# Reshaping a nanobody against a QacR-type C-terminal domain

A tyrosine, set on a helix between a glutamate and an aspartate, distinguishes one face of the target, a QacR C-terminal domain-containing transcription regulator from Pelotomaculum. The binder was a nanobody of 113 residues. All structures and binding effects described here were computed, and none was measured in the laboratory.

Target sequence: MFLYLEEQTFTEWWEQLDKIFSHCESVTEKLYAYGDFISGIERPLNSAEREFIGKVGTDSEAGKKFVAIVNKSFENIKKFISEGIASGECRNENLFELSFIISCFYSGLSRYSSYMMDKEASKVLYRKATTLLLHGISPRSGT

Starting nanobody: DVQLQASGGGSVQAGGSLRLSCVASQNILNLILMGWYRQVPGSQRERVALIAYEGPTLAGSVEGRFTISRDNAKNSIYLQMNNLKPEDSAVYYCRALDEESYWGQGTQVTVSS

A model of the two together, with the target as the first chain:
Amino acid sequence: MFLYLEEQTFTEWWEQLDKIFSHCESVTEKLYAYGDFISGIERPLNSAEREFIGKVGTDSEAGKKFVAIVNKSFENIKKFISEGIASGECRNENLFELSFIISCFYSGLSRYSSYMMDKEASKVLYRKATTLLLHGISPRSGT
Amino acid sequence: DVQLQASGGGSVQAGGSLRLSCVASQNILNLILMGWYRQVPGSQRERVALIAYEGPTLAGSVEGRFTISRDNAKNSIYLQMNNLKPEDSAVYYCRALDEESYWGQGTQVTVSS
């Protein structure tokens, strides 16, 4: 029952993240919290998902439901990035593109860090990665 | 259950310097971030600086006059405040975040003209 477990897993993760986010004072803090959360998850996001999609295809009913589950997570990221644009913490750029890039940034880290690093090194890497991301998406000095 | 003890406040003349310290009751590498906020009575709390790892600080720096740093061995963060101005007068609060939010008691900084 892959789709049921996958949907339940994402729902539980975002419930935990929303709880942490309720203690955050800014989108800057939410990004650090998000990166820290992703660095600590036990199951890499990508391998079972890719195998599943490879078997059923994106156009099947099962494939469409899987894409909908993943898109819900993307919408949650889009939501807090839009808050950062409104507050002036993030550059006022195309919300979809910015949120897509940020989502891919953490997904890419998650894909490889789980195989290549222990948890403590991974936590440090994700914090450094979030710092680099923030330098790239924050308003420039003098603008 | 993270306890934060801030210190280093005081009174200085404009142009002077102060160094604030904050000691955490646990290993600060277990925290998502730490930082400094300040508040003048009647105003909203303002972010001054955050630090999430050893190395460069992010967001909340004040015109390059302030620098945040961390010493993991001492479970401490520091705010070096240089070229202080009267408008920097406030209560400065140390902050930590894990799954919950923690604040220190605050330390008063007073800058006279």
């Amino acid at each position: 029952m892959f789709l049921y477990l996958e949907e339940q897993t994402f729902t539980e993760w975002w419930e935990q993240l929303d709880k942490i986010f309720s203690h955050c004072e800014s989108v800057t803090e939410k990004l650090y919290a998000y990166g820290d959360f992703i660095s600590g998850i036990e199951r890499p996001l990508n391998s079972a998902e890719r195998e599943f999609i490879g078997k059923v295809g994106t156009d099947s009913e099962a494939g469409k439901k899987f894409v909908a589950i993943v898109n819900k997570s993307f919408e949650n990221i889009k939501k807090f990035i839009s808050e950062g644009i409104a507050s002036g913490e993030c550059r006022n750029e195309n919300l979809f593109e910015l949120s897509f890039i940020i989502s891919c940034f953490y997904s890419g880290l998650s894909r490889y860090s789980s195989y290549m690093m222990d948890k403590e090194a991974s936590k440090v890497l994700y914090r450094k990665a979030t710092t680099l991301l923030l330098h790239g998406i924050s308003p420039r000095s003098g603008t | 259950d993270v306890q934060l003890q801030a210190s280093g406040g005081g009174s200085v003349q404009a142009g002077g310097s102060l160094r604030l310290s904050c000691v955490a009751s646990q290993n600060i590498l277990n925290l998502i971030l730490m930082g400094w906020y300040r508040q003048v009575p009647g105003s909203q709390r303002e972010r001054v600086a955050l630090i999430a790892y050893e190395g460069p600080t992010l967001a909340g720096s004040v015109e390059g006059r302030f620098t945040i740093s961390r010493d993991n061995a001492k479970n401490s963060i520091y705010l070096q405040m240089n070229n202080l101005k009267p408008e920097d007068s406030a209560v400065y609060y140390c902050r930590a975040l894990d799954e919950e939010s923690y604040w220190g008691q605050g330390t008063q900084v007073t800058v006279s003209s």

Residues are numbered sequentially along each chain, without an antibody numbering scheme. The starting nanobody could not be placed on the target with confidence, and each mutant was built on the best design so far.

## L97F

Grafting L97F onto the starting design loosened its predicted grip. The change put an aromatic ring in place of a CDR3 leucine, but neither version docked reliably, so contacts could not explain the loss.

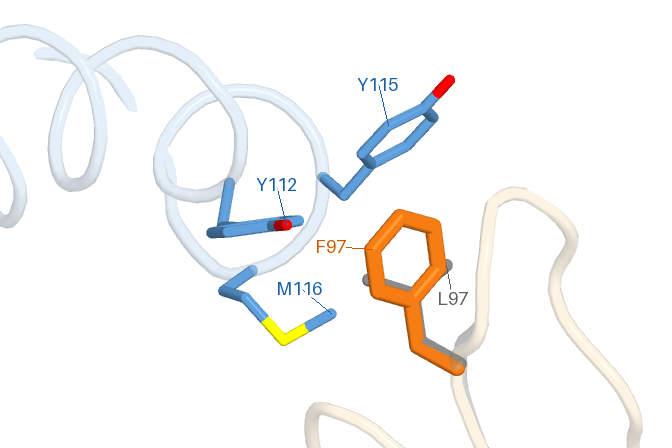
L97F near target Tyr112, Tyr115 and Met116, with the old binder overlaid on the new pose; old side chains are gray, new ones orange and target residues blue. Here and below, any dashes link polar atoms that lie close in one sampled model; the text follows the consensus of the predictions, so the two can differ.

## L33D

With L33D, the nanobody was predicted to be a looser partner. A negative charge replaced a hydrophobic side chain in CDR1, and the binding mode remained unresolved.

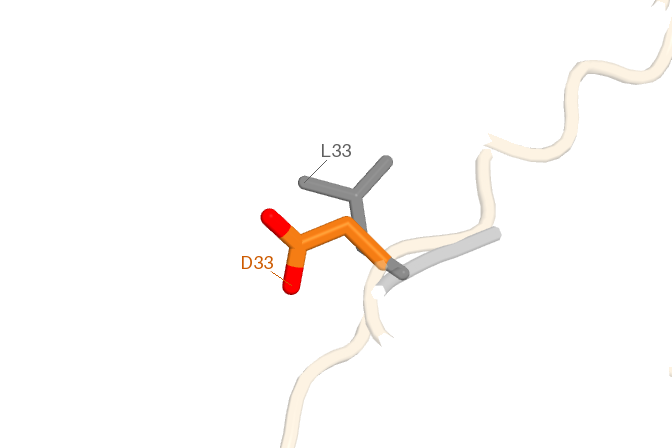
L33D, with the old binder overlaid on the new pose and no target residue near enough to draw.

## Y53S

Carrying Y53S, the binder was expected to attach less firmly. Serine removed a broad aromatic surface from CDR2, although without a dependable pose no lost contact could be identified.

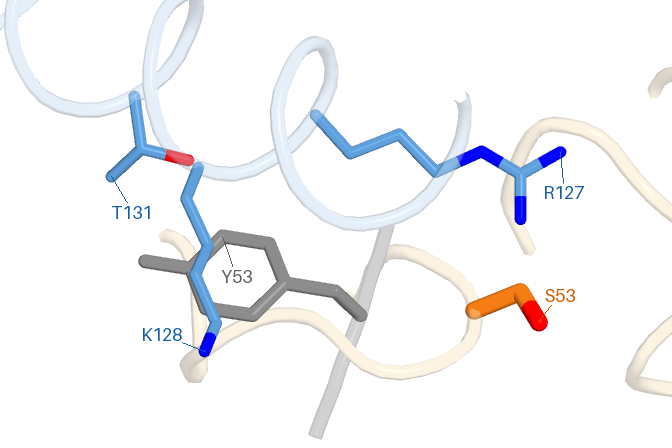
Y53S beside target Arg127, Lys128 and Thr131.

## E54D

The predicted result of E54D was improved binding, and this mutant became the best design so far. The change shortened a CDR2 side chain by one methylene while preserving its charge. The nanobody now had a defined pose, yet its Asp54 made no persistent contact with the target, so any benefit was presumably indirect.

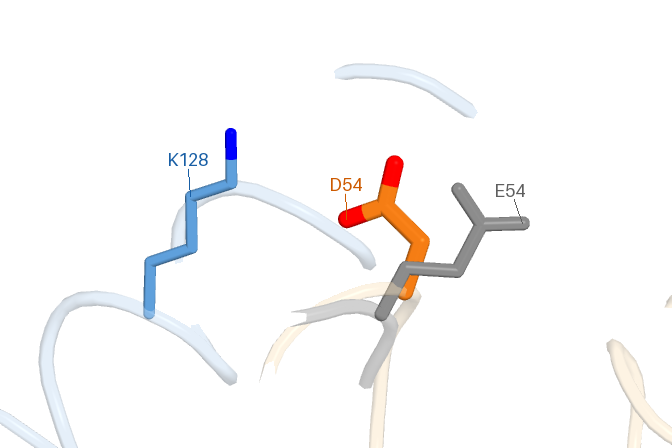
E54D near target Lys128.

## G55W

Judged against the best design so far, the modelled hold of G55W was about the same, and the change was not kept. Where the CDR2 glycine had made no lasting contact, tryptophan lay against target Arg127, Lys128 and Thr131. New contacts also formed with target Val124, Tyr32 and Glu29. However, target Arg127 lost its hydrogen bonds to the backbone of binder Leu29 and Ala52, along with its packing against binder Tyr53. The gains and losses may have cancelled.

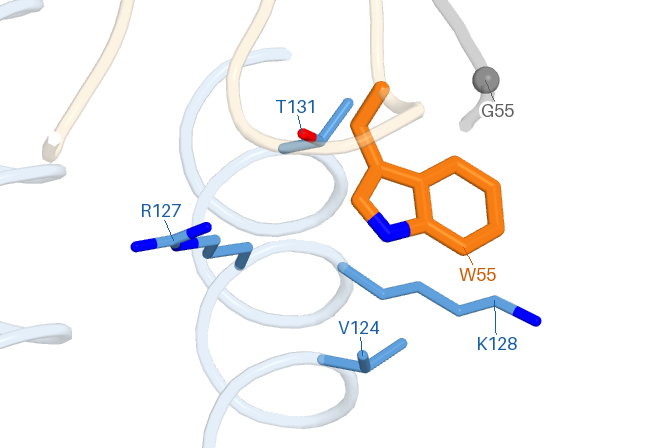
G55W among target Val124, Arg127, Lys128 and Thr131.

## N30K+L50H+R95N+E99Y

For N30K+L50H+R95N+E99Y, the prediction was a large loss of affinity, and the mutant could no longer be placed reliably. Binder Asn30, Leu50 and Glu99 had only grazed the target. Binder Arg95, in CDR3, had formed a salt bridge with target Glu29, hydrogen-bonded to the backbone of target His23 and packed against target Glu25. It was the likeliest source of the loss, though four simultaneous changes could not establish this.

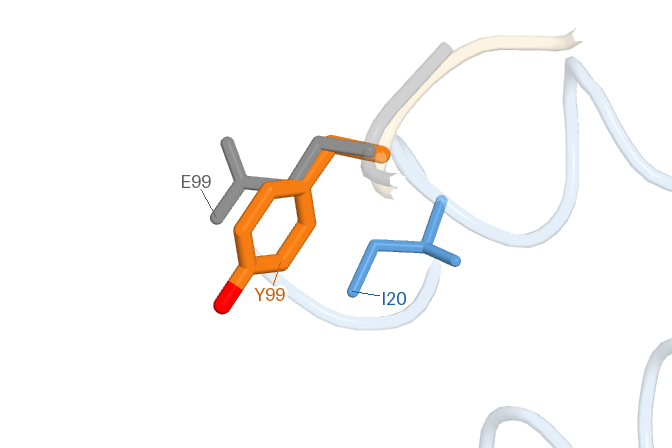
E99Y near target Ile20, with the mutant overlaid on the earlier pose.

## R95N

Introducing R95N alone greatly weakened the predicted grip and again left no reliable pose. This change was therefore sufficient for a large loss. Asparagine is short and neutral, and probably could not span the target's His23 backbone and Glu29 carboxylate as arginine had.

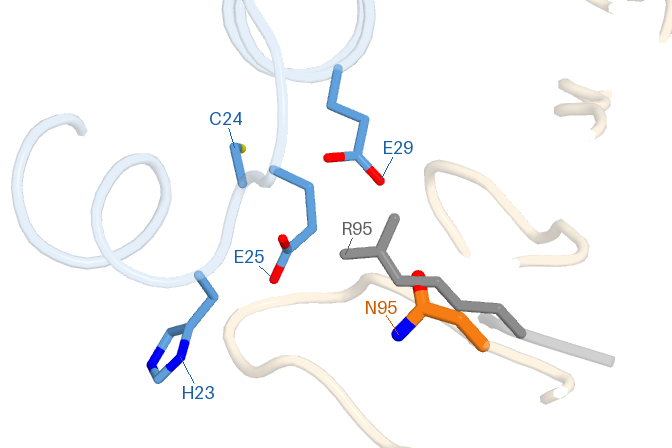
R95N facing target His23, Cys24, Glu25 and Glu29.

## P56T

Once P56T was engineered in, the target was predicted to find the nanobody a looser partner. The CDR2 proline had only brushed target Thr131, yet the pose became uncertain without it. So small a contact explained little, and proline may instead have helped by restraining this version of the loop.

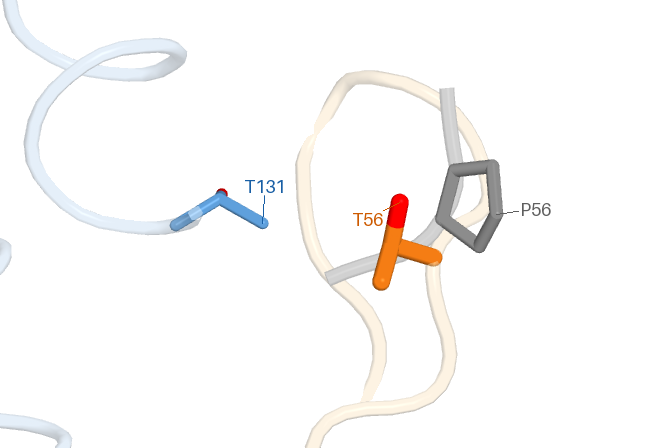
P56T beside target Thr131.

## G55W+P56T+T57E+E99P

Carrying G55W+P56T+T57E+E99P, the binder was expected to attach far more firmly, and all four changes were carried forward. The pose shifted. Binder Trp55 now packed against target Tyr32, Leu134, His135 and Ser138, a partly hydrophobic patch suited to an indole ring. Binder Thr56 made no stable contact. Position 57 exchanged threonine's packing on target Tyr32 for glutamate's hydrogen bond and packing with target Thr28. In CDR3, Pro99 rested on target Ile20, which the glutamate had scarcely reached.

In the binder's framework, Tyr37 moved its hydrogen bond from target Glu29 to Glu25, and Arg47 formed a salt bridge with target Glu29. Two CDR1 packing contacts were lost. No single change could be credited: G55W alone had been neutral and P56T alone unfavorable, so their effects apparently depended on context.

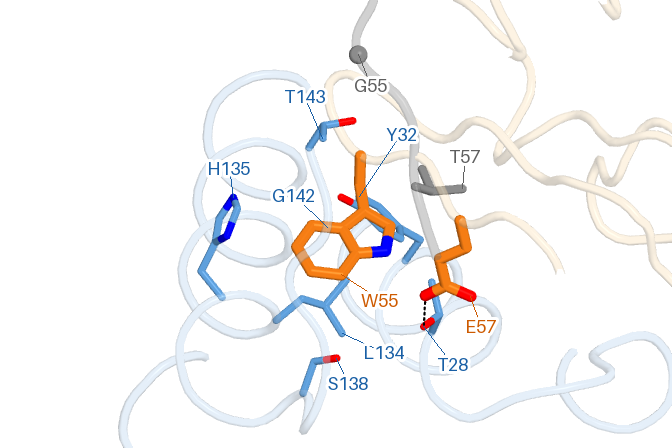
G55W and T57E with target Thr28, Tyr32, Leu134, His135 and Ser138, the old binder overlaid on the new pose.

## L33V

L33V left predicted binding essentially unaffected and was not retained. Valine packed against target Glu29 as leucine had, and binder Leu97 gained a contact with the same glutamate. Leucine's extra length thus seemed dispensable.

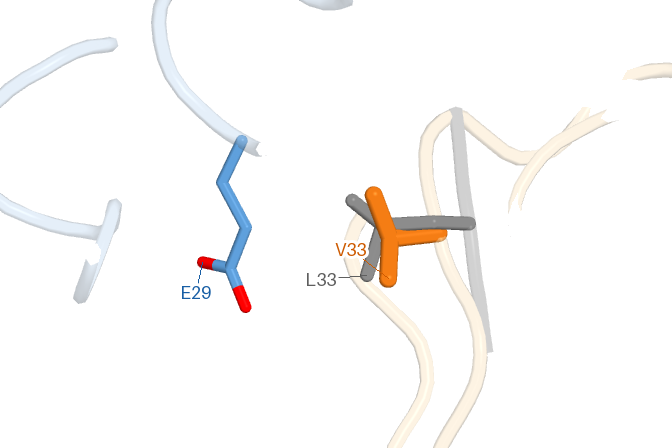
L33V against target Glu29.

## L33R

Relative to the best design so far, the computed hold of L33R was much looser. Leucine's packing against target Glu29 gave way to an uncertain pose. An arginine might seem a natural partner for that glutamate, but it may have been too bulky, or too close to the positive charge of binder Arg95, which already paired with it.

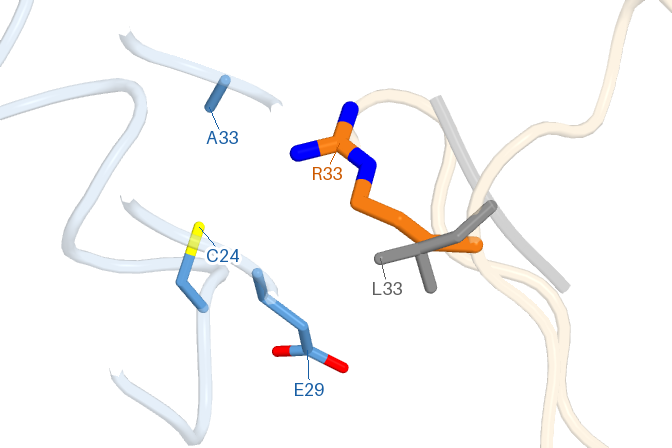
L33R near target Cys24, Glu29 and Ala33.

## R95Y

R95Y brought a large predicted loss of affinity. Tyrosine kept the hydrogen bond to the backbone of target His23, and both hydrogen-bonded to and packed against target Glu29, but it could form no salt bridge. Binder Arg47 also left Glu29 for target Glu89, which now lay close to the like charge of binder Glu57. Together with R95N, this suggested that position 95 needed a positive charge as well as reach.

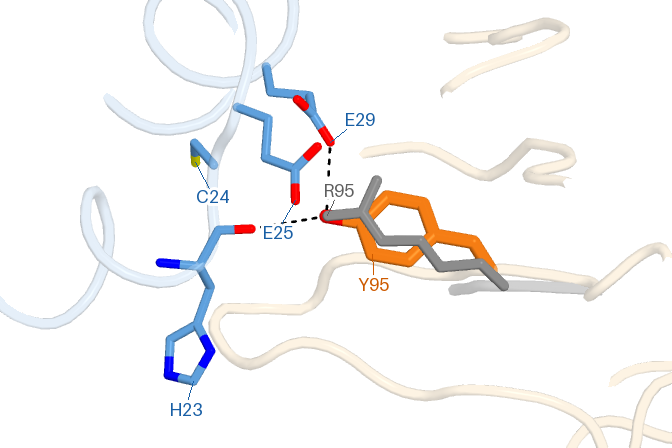
R95Y facing target His23, Cys24, Glu25 and Glu29.

## L33S

Grafting L33S onto the best design so far improved its predicted grip, and the change was kept. Serine preserved leucine's packing against target Glu29 and added a hydrogen bond to it. Binder Leu50, Tyr53 and Arg95 gained packing with target Glu29, Tyr32 and Glu25, respectively, although binder Arg47 lost its salt bridge. A small, neutral hydrogen-bond donor appeared to suit this position. Valine and leucine could offer no such bond, arginine was much larger, and aspartate, tested before there was a defined pose, shared the glutamate's charge.

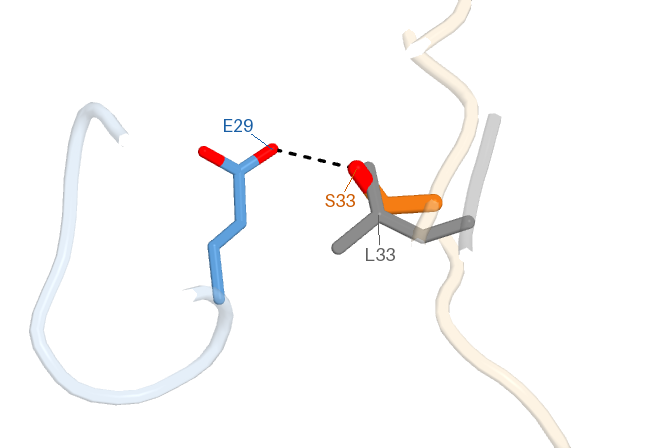
L33S against target Glu29.

## L50T+E57T+R95K+P99W

With L50T+E57T+R95K+P99W, the nanobody was predicted to be a far looser partner. Binder Thr50 retained little of leucine's packing on target Thr28 and Glu29, and Thr57 lost the glutamate's hydrogen bond to Thr28. Binder Lys95 still bound the backbone of target His23, but its salt bridge went to target Glu25 instead of Glu29, and binder Tyr37 lost its hydrogen bond to Glu25.

Binder Trp99 reached beyond target Ile20 to Asp36 and Phe37, yet the added surface evidently did not compensate. Weaker engagement of target Thr28 and Glu29 was a plausible cause, though the four changes could not be separated.

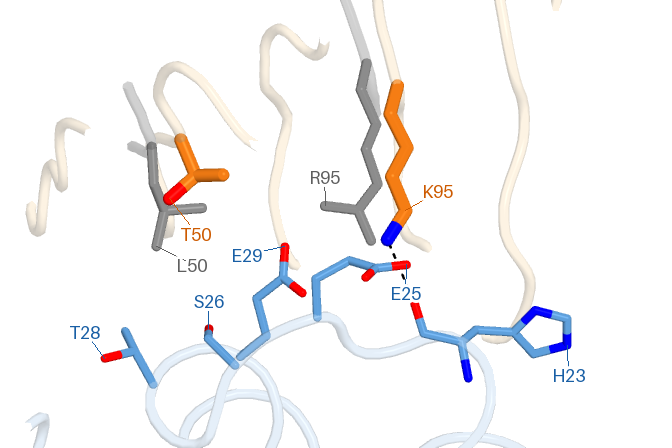
R95K and L50T near target His23, Glu25, Thr28 and Glu29.

## L29Q+I32M+L97R+P99Q

Carrying L29Q+I32M+L97R+P99Q, the binder was expected to attach much less firmly. In CDR1, the backbone hydrogen bonds from positions 29 and 31 to target Arg127 disappeared. Binder Met32 kept isoleucine's contact with target Ala33 but lost that with Tyr32, which also lost its hydrogen bond to the backbone of binder Ala52.

In CDR3, Arg97 gained hydrogen bonds to the backbone of target Ile20 and His23 but gave up leucine's packing on target Glu29. Binder Gln99 only skimmed target His23, whereas proline had packed on Ile20. The new polar contacts apparently could not offset these losses, and no one change could be blamed.

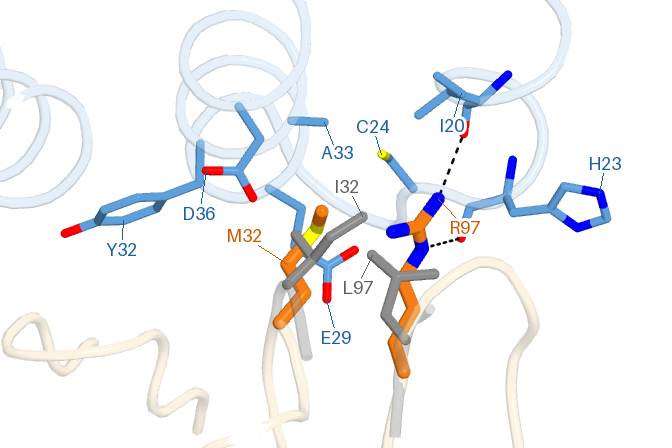
L97R and I32M among target Ile20, His23, Cys24, Glu29, Tyr32 and Ala33.

## The final design

The best design overall carried L33S+E54D+G55W+P56T+T57E+E99P. It was predicted to bind far better than the starting nanobody, with a confidently modelled interface.

Final sequence: DVQLQASGGGSVQAGGSLRLSCVASQNILNLISMGWYRQVPGSQRERVALIAYDWTELAGSVEGRFTISRDNAKNSIYLQMNNLKPEDSAVYYCRALDPESYWGQGTQVTVSS

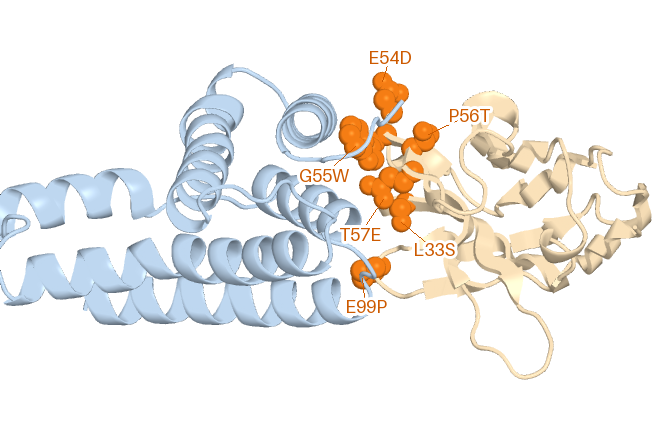
The final complex, with the target pale blue, the binder pale orange and side chains that differ from the start as orange spheres.

## What the target wants from a binder

The predictions favored a binder organized around target Glu29. The best-supported choices were arginine at binder position 95, linking that glutamate to the target's His23 backbone, and a small hydroxyl side chain at position 33. Binder Leu50 and Leu97 packed around the same glutamate, while framework Tyr37 hydrogen-bonded to target Glu25.

Target Tyr32 formed a second center, favoring hydrophobic or aromatic neighbors in binder Ile32, Ala52, Tyr53 and Trp55, the last extending to target Leu134 and His135. At the margins, the binder's CDR1 backbone held target Arg127, its Thr56 and Glu57 hydrogen-bonded to target Thr143 and Thr28, and its Pro99 covered target Ile20. Positions 55, 56, 57 and 99 were favored only as a set, while aspartate at binder position 54 helped without a steady contact.

The predictions argued against neutral replacements for binder Arg95, charged side chains at position 33, and combinations that traded the contacts with target Thr28, Glu29, Tyr32 and Arg127 for new ones elsewhere.